# Side-chain edits in a minibinder against HndA

The target was HndA, a subunit of an NADP-reducing hydrogenase from Eubacteriales. Its binding site combined helices and loops, with hydrophobic side chains and accessible backbone groups bordered by charged residues.

Target sequence, possibly a single domain of the protein: MSKTSELEKVQAIIEKHGKSKDKLIQIMLDLQSCNEFNYLPEEWVRYAAQELDYSFSKVYETISFYAMFNLKPKGKYVIEICKSAPCHVSGANSLVDMLEKALGVKIGETTEDNVFSLNTTSCFGACDIAPAIKIGEKVYGNLNEEKLKELLDSYREVQ

Starting binder, 80 residues long: SEERREEIERAFEIMESIFVRFGIDYFSEEAAIYASGFNFYLRGEKISEEQRKILEEILEKYEGLSDEEKEFFRRLIENQ

Co-folded model of the target and the binder:
């Protein structure tokens, strides 16, 4: 997206809220929601702060404190693997190997298309349906390479 | 999910409305304390006793809170 087109989108969102200093959080929520990678680019925050006559550094520091705001591009979907896993491997394929192969990234990384991020998490109680992953609040178990591919493709097809 | 996202956005709109109505500076330590309680709620984490006490004082101190605003604080306080 060109810089001019991005700026027009950012300005439209600010104007939707009347350029009101009293709408700082709502403006930031809308900006993040409309961003292709679900985050707040520094340039967008700087422009909004200027338009609202706020200090950029104070705005940036404050939004970095809020857990719901992302200041770096995030994968649209976060895939989580149980940290305490022996919820693992059958045969030659570990769950980690299957995911890294299917996604092309390592634990802690985000795919180049920014659709998926791969992470570990605390046990989510799915050992009886291992191998299992969690995406958001949904748990998917009894995975093999074929089921995993189908699952990931279904998430990529959401337009 | 889209439903959770809308819930989060509504909650922050309520928080912002309270900041504006009661003159709480977005950049103040007081605002950070309120936001911290919300961050714990969003992560499913237990708020501290100090945060609970402060949120309860808001419910008691600020007259004219709407039913929605009261429910917002009550959910934060009861997140155990």
């Amino acid at each position: 997206m060109s810089k001019t087109s991005e700026l027009e989108k950012v300005q439209a969102i600010i104007e939707k809220h009347g350029k009101s200093k009293d709408k700082l959080i709502q403006i930031m929520l809308d900006l993040q929601s409309c961003n292709e990678f679900n985050y707040l680019p520094e340039e967008w925050v700087r422009y909004a702060a200027q338009e609202l006559d706020y200090s950029f550094s104070k705005v940036y520091e404050t939004i970095s404190f809020y857990a719901m705001f992302n200041l770096k591009p995030k994968g649209k979907y976060v895939i989580e693997i149980c940290k305490s896993a022996p919820c693992h491997v059958s045969g030659a394929n570990s769950l980690v190997d299957m995911l890294e192969k299917a996604l092309g990234v390592k634990i802690g990384e985000t795919t180049e298309d920014n659709v998926f991020s791969l992470n570990t998490t605390s046990c989510f109680g799915a050992c009886d349906i291992a191998p299992a992953i969690k995406i958001g609040e949904k748990v998917y178990g009894n995975l093999n390479e074929e089921k995993l591919k189908e699952l990931l493709d279904s998430y990529r097809e959401v337009q | 999910s889209e439903e959770r996202r809308e819930e989060i956005e509504r909650a922050f709109e309520i928080m912002e409305s309270i900041f504006v109505r009661f003159g709480i500076d977005y950049f103040s330590e007081e605002a950070a304390i309120y936001a911290s309680g919300f961050n714990f709620y969003l992560r499913g984490e237990k708020i501290s006793e100090e945060q609970r006490k402060i949120l309860e004082e808001i419910l008691e101190k600020y007259e004219g809170l709407s039913d929605e605003e009261k429910e917002f604080f009550r959910r934060l306080i009861e997140n155990q």

All structures and binding outcomes here came from computational prediction, and none was measured.

In the starting model, the binder's first helix lay against target residues D22, K23, I25, Q26, L29, Y66 and M68. The following loop reached target L24, Y54, K58, V59 and T62, and the second helix ran along target F65 to M68. Each variant was built on and compared with the best design so far, called the template.

## E9K and F38L

Combining E9K in the first helix with F38L in the second strengthened the modelled interaction. Binder E9 had no steady partner, whereas lysine, with the opposite charge, formed a salt bridge to target D30. Position 38 made no lasting target contact with either side chain. Elsewhere, binder A35, S36 and N39 lost contacts with target F65.

The salt bridge was a plausible contributor, but neither edit was tested alone. Both entered the template.

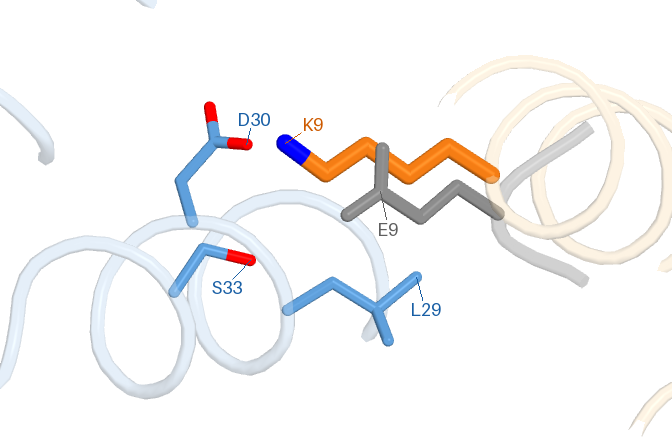
E9K beside target L29, D30 and S33, with the old side chain in gray, the new one in orange and target residues in blue. The close-ups each come from a single predicted structure, whose polar contacts are dashed; only those that persist from model to model count as bonds in the text.

## E16F

E16F, in the first helix, made the modelled interaction far weaker. The glutamate had hydrogen-bonded to the backbone of target L24, I25 and Q26 and to the Q26 side chain, while resting against K23 and I25. A carboxylate suits such a spot at the start of a helix, where backbone NH groups lack partners. Phenylalanine cannot supply those bonds, which may be why the variant could not be placed reliably.

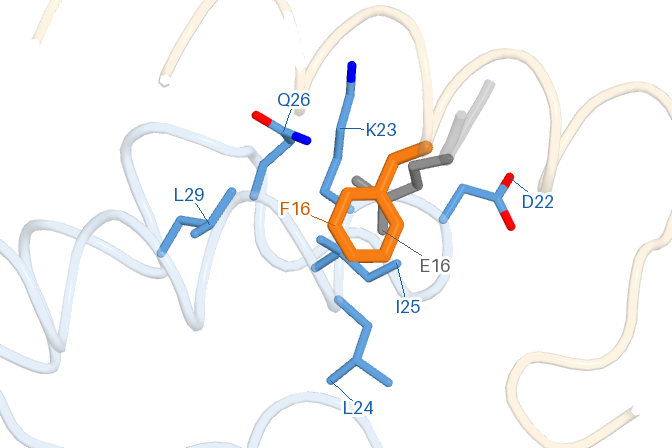
E16F overlaid on the template's pose, near target K23, L24, I25 and Q26.

## F12W and E16D

With F12W and E16D together in the first helix, predicted binding fell sharply. Binder F12 had touched target M68. Tryptophan demanded more room there, while aspartate shortened the reach of the acid at position 16. Either could have disturbed the fit, and no dependable bound structure emerged to distinguish them.

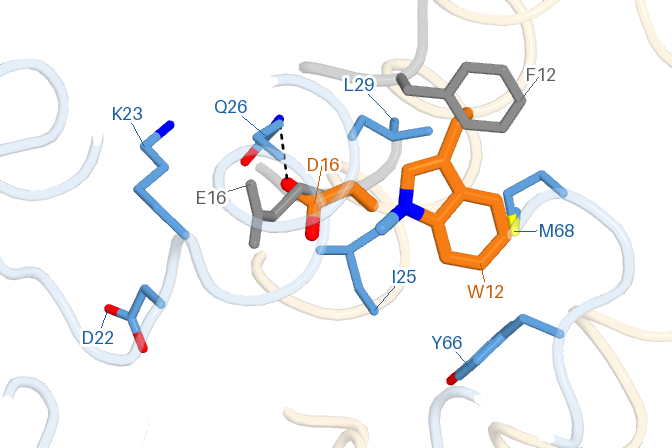
F12W and E16D with target I25, Q26, L29, Y66 and M68.

## F27I

The loop edit F27I weakened the modelled interaction. Phenylalanine had nestled among target L24, Y54, K58, V59 and T62. Isoleucine kept T62 but otherwise met E61 and F65, suggesting that a short, branched side chain could not fill the ring's place.

Neighbouring binder Y26 lost its hydrogen bond to the target D22 backbone, while gaining contact with target T62 and a bond from its own backbone to target Y66. Binder K9 also came near the like-charged target K16.

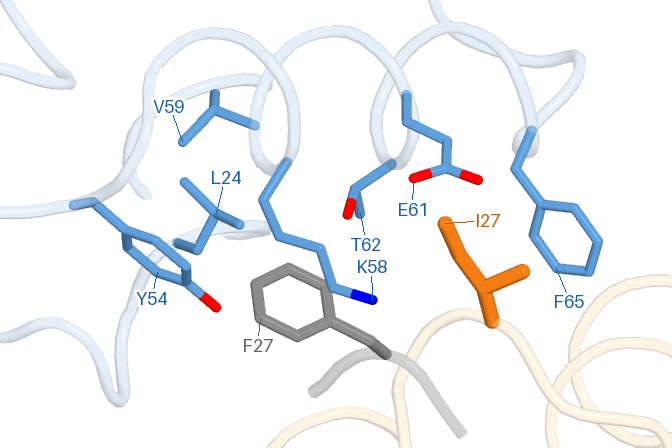
F27I among target L24, Y54, K58, V59, E61, T62 and F65.

## I14T and V20E

Pairing I14T with V20E in the first helix left the modelled interaction much weaker, with no trustworthy placement. Binder V20 had rested against target D22, so glutamate probably brought two negative charges together. Binder I14 had no steady target contact, but threonine is less favorable in helices and might have unsettled the fold.

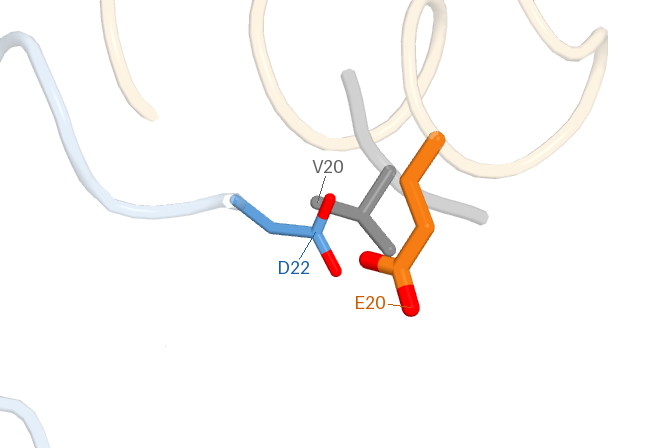
V20E next to target D22.

## F27Y and A35D

A large loss in predicted binding followed F27Y in the loop and A35D in the second helix. Tyrosine added a hydroxyl to a ring surrounded by target side chains, and aspartate put a charge where alanine had touched target Y66. Burying either polar group without a partner could be costly, though the complex was too uncertain to show what happened.

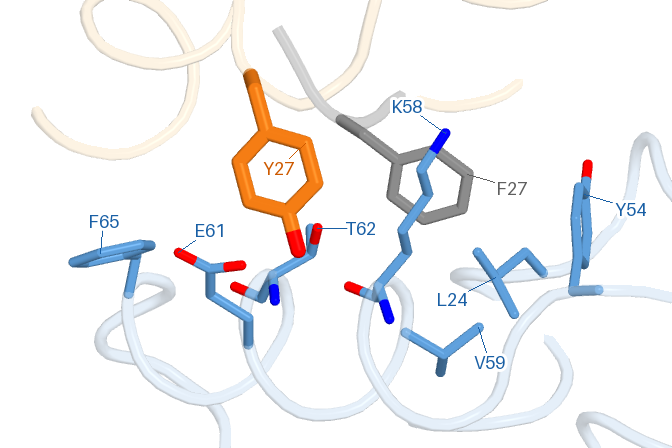
F27Y overlaid on the template's pose, with target L24, Y54, K58, V59 and T62.

## E16L

The modelled interaction became far weaker with E16L, and the binder found no convincing position. Leucine is close to glutamate in size and comfortable in a helix, but its side chain cannot hydrogen-bond to the backbone of target L24 to Q26. That pointed to lost polar bonds, more than bulk, as the problem it shared with phenylalanine.

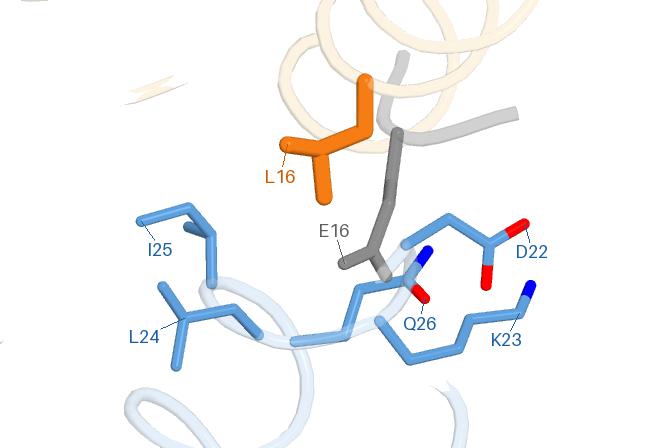
E16L facing target D22 through Q26.

## Y26E and F27L

Changing the loop with Y26E and F27L greatly weakened the modelled interaction and left the binding geometry unresolved. Binder Y26 had leaned on target L24 and I25 and hydrogen-bonded to the D22 backbone. Glutamate offered neither a ring nor a hydroxyl donor, while leucine gave position 27 less surface for packing. Both changes may have contributed.

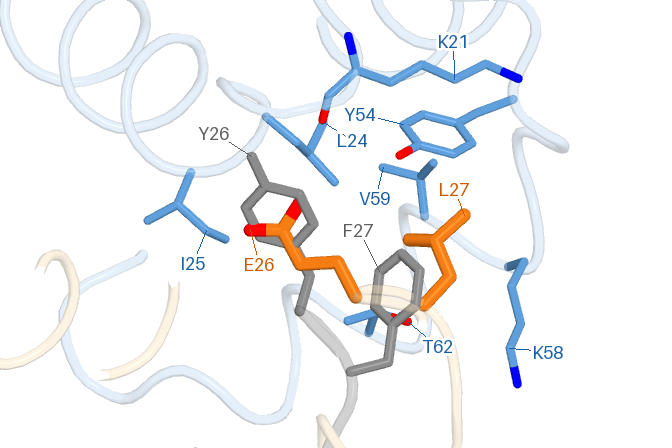
Y26E and F27L with target K21, L24, I25, Y54, K58, V59 and T62.

## Y26F and F27R

The Y26F and F27R variant was predicted to bind far more weakly. Phenylalanine preserved the ring at position 26 but removed the hydroxyl, the likely donor to the target D22 backbone. Arginine brought a positive charge to a largely hydrophobic patch beside target K58. With no reliable model of this pair of edits, the cost of losing the hydroxyl alone stayed unknown.

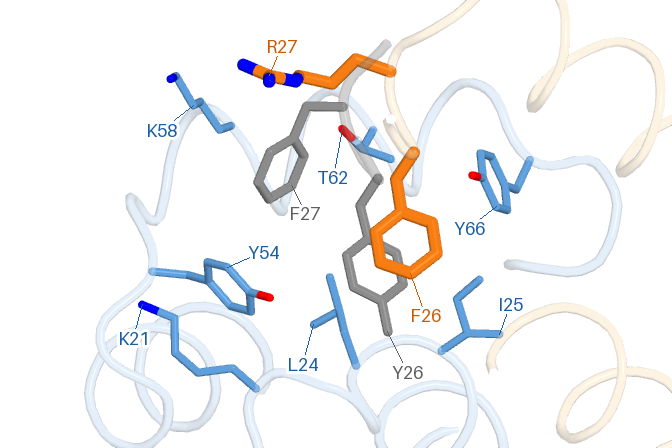
Y26F and F27R overlaid on the template's pose, near target L24, I25, Y54, K58 and T62.

## E16D

On its own, E16D made the modelled interaction much weaker, and no clear binding mode remained. Aspartate keeps glutamate's charge but is one methylene shorter. Negative charge was therefore insufficient, and the carboxylate probably needed the full reach of glutamate to meet the backbone of target L24 to Q26. This edit could also have accounted for the earlier F12W and E16D result, leaving tryptophan's effect open.

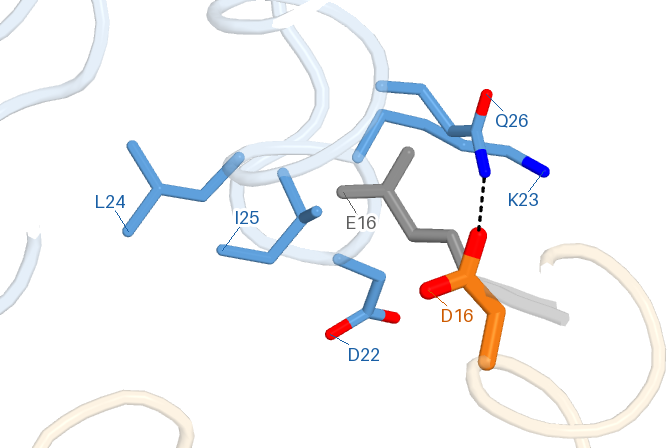
E16D beside target D22, K23, L24, I25 and Q26.

## E16Y and Y26H

Predicted binding dropped steeply with E16Y and Y26H. Tyrosine put a bulky ring where the carboxylate had met the target backbone, and histidine shortened the side chain that had reached target D22. The complex was poorly defined, but other substitutions at position 16 suggested that E16Y might have been enough to cause the loss.

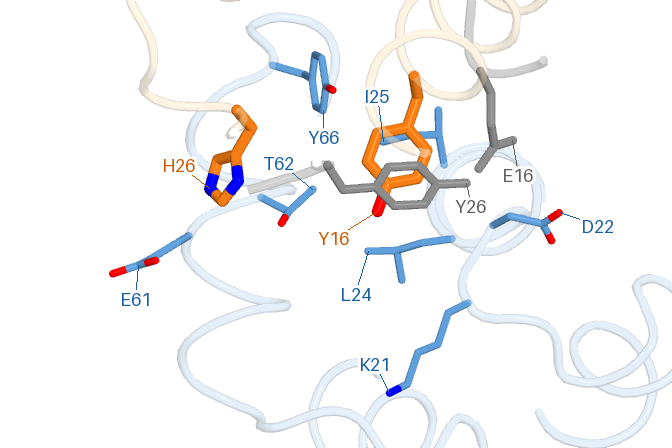
E16Y and Y26H with target K21, D22, L24, I25 and Y66.

## F12H

F12H gave a weaker modelled interaction. Histidine touched target M68 just as phenylalanine had, so the contacts did not explain the difference. A smaller, more polar ring may simply have been a poorer partner for methionine.

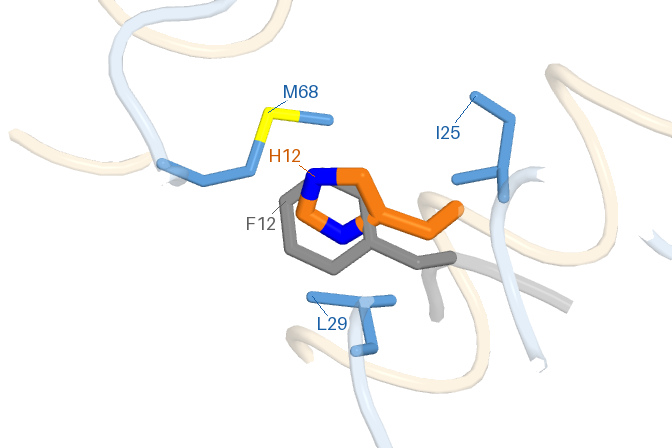
F12H near target I25, L29 and M68.

## V20L

With V20L, the modelled interaction weakened. Leucine maintained valine's contact with target D22, but binder E13 no longer touched target Q26, and binder E16 lost its bond to the backbone of that residue. The larger side chain may have nudged the first helix, disturbing contacts a turn or two away.

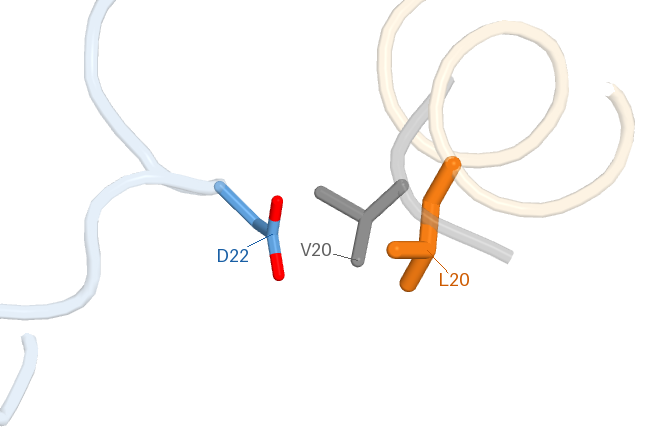
V20L alongside target D22.

## F12Y and L42H

F12Y in the first helix and L42H in the second made the modelled interaction stronger. Where the template's F12 had touched only target M68, tyrosine also reached I25 and Y66. Histidine at position 42 kept leucine's contacts with target A67 and M68. Binder N39 gained hydrogen bonds to the backbone of target F65 and A67, along with packing against Y66, although the salt bridge from binder K9 to target D30 disappeared.

A better fit along this part of the target seemed to outweigh the lost bridge. Neither edit could be credited separately, and both were carried into the template.

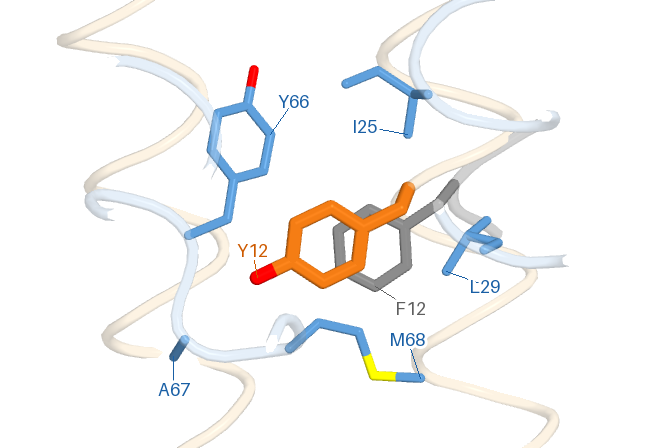
F12Y with target I25, L29, Y66, A67 and M68.

## Y26E and H42L

Y26E, together with the reversal H42L, weakened predicted binding severely and left the binder's placement in doubt. Leucine at position 42 had already contacted target A67 and M68 in earlier templates, making Y26E the likelier cause. It replaced a ring lying against target L24, I25 and Y54 with an acid unable to donate a hydrogen bond to the D22 backbone.

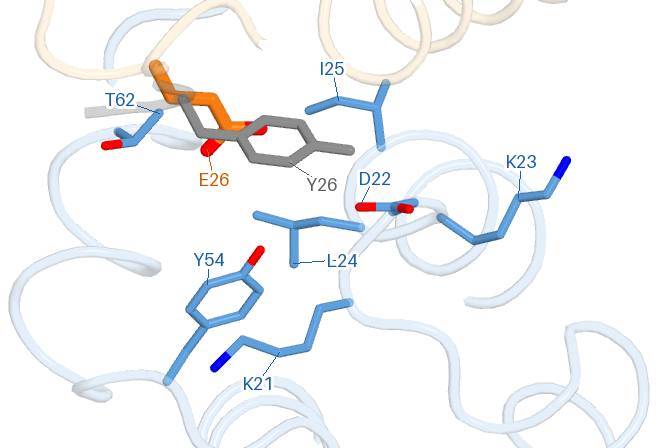
Y26E overlaid on the template's pose, beside target D22, L24, I25 and Y54.

## R5L and E16A

The first-helix edits R5L and E16A produced a far weaker modelled interaction. Binder R5 had touched target M68, while leucine found no steady partner. Alanine at position 16 still touched target I25 but lost all of glutamate's hydrogen bonds, a likely major cost.

Binder M15 and N39 also lost their packing against target Y66, and N39 its bond to the target F65 backbone. A restored bridge from binder K9 to target D30 and new packing of binder Y26 against target D22 did not compensate.

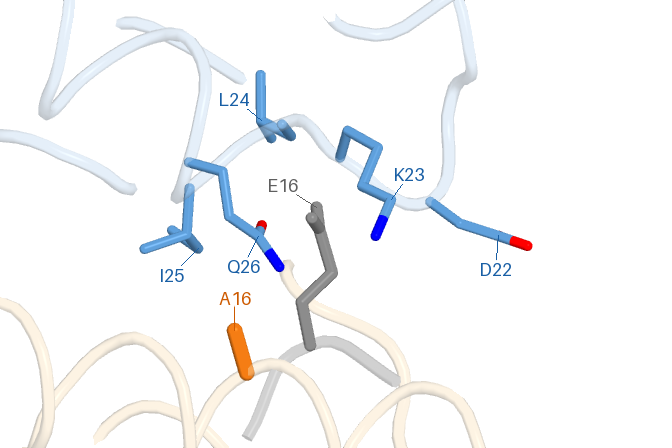
E16A opposite target D22 through Q26.

## F27N

After the loop edit F27N, the modelled interaction was much weaker, with no credible bound arrangement. In the template, the phenyl ring lay against target Y54, K58, V59 and T62. Small, polar asparagine probably could not cover that surface. The milder loss with isoleucine, on an earlier template, fitted a preference for both hydrophobicity and the ring's size and shape.

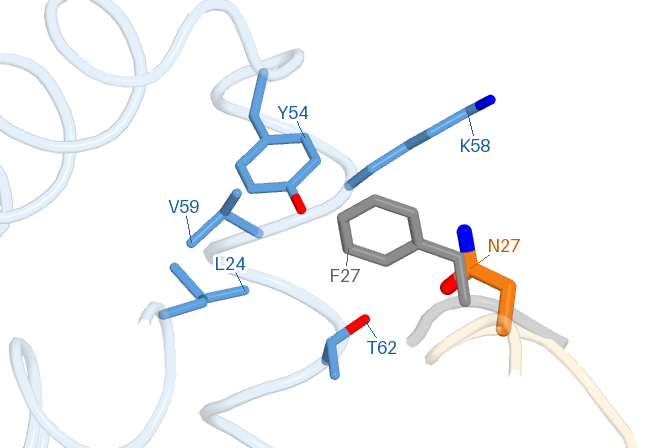
F27N overlaid on the template's pose, among target L24, Y54, K58, V59 and T62.

## E16H

E16H sharply reduced predicted binding and gave no well-defined complex. Histidine can form hydrogen bonds, but its ring lacks the negative charge and paired oxygens of a carboxylate. Polarity alone apparently could not replace glutamate against the backbone of target L24 to Q26.

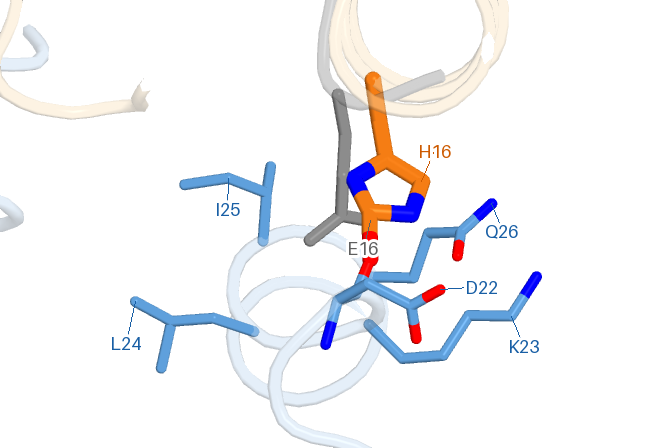
E16H with target D22, K23, L24, I25 and Q26.

## Y34I

The modelled interaction grew stronger with Y34I, in the second helix. Neither tyrosine nor isoleucine made steady contact with the target, so the interface offered no direct explanation. An effect on the binder's own packing was possible. The edit was kept.

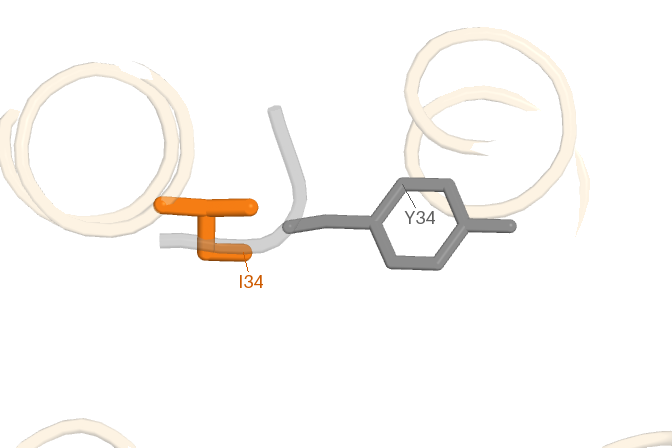
Y34I in the binder, with no target residue near enough to draw.

## The resulting design

The best design overall carried E9K, F12Y, Y34I, F38L and L42H. Its modelled interaction was far stronger than that of the start, and its interface was predicted with confidence. In this model, binder Y12 hydrogen-bonded to the target M68 backbone, binder K9 lay against target L29 and M68, and binder E45 formed a salt bridge with target K83.

Final sequence: SEERREEIKRAYEIMESIFVRFGIDYFSEEAAIIASGLNFYHRGEKISEEQRKILEEILEKYEGLSDEEKEFFRRLIENQ

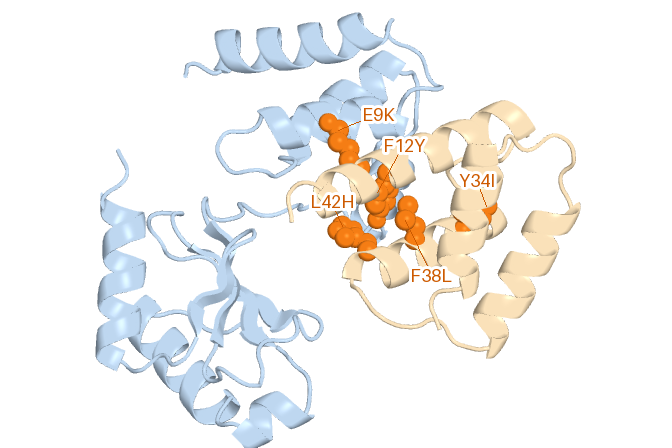
The whole final complex, with the target in pale blue, the binder in pale orange and side chains that differ from the start as orange spheres.

## What HndA wants from a binder

The predictions most clearly favored glutamate at binder position 16, with the length and charge to meet the backbone of target L24 to Q26. They also favored phenylalanine at 27 against target L24, Y54, K58, V59 and T62. Tyrosine at 26 combined packing with a bond to the target D22 backbone, although it was only ever changed alongside another position.

Along target F65 to M68, the preferred arrangement paired binder Y12 with H42, while binder N39 supplied hydrogen bonds to the target backbone. Valine was preferred to leucine at position 20. Binder I34 and the pairing of K9 with L38 were favored for less certain reasons.

The models argued against every tested replacement of binder E16, even aspartate, against smaller or polar side chains at 27, and against histidine at 12. Paired edits also suggested avoiding acids at positions 20, 26 and 35, where they would face target D22 or hydrophobic surface.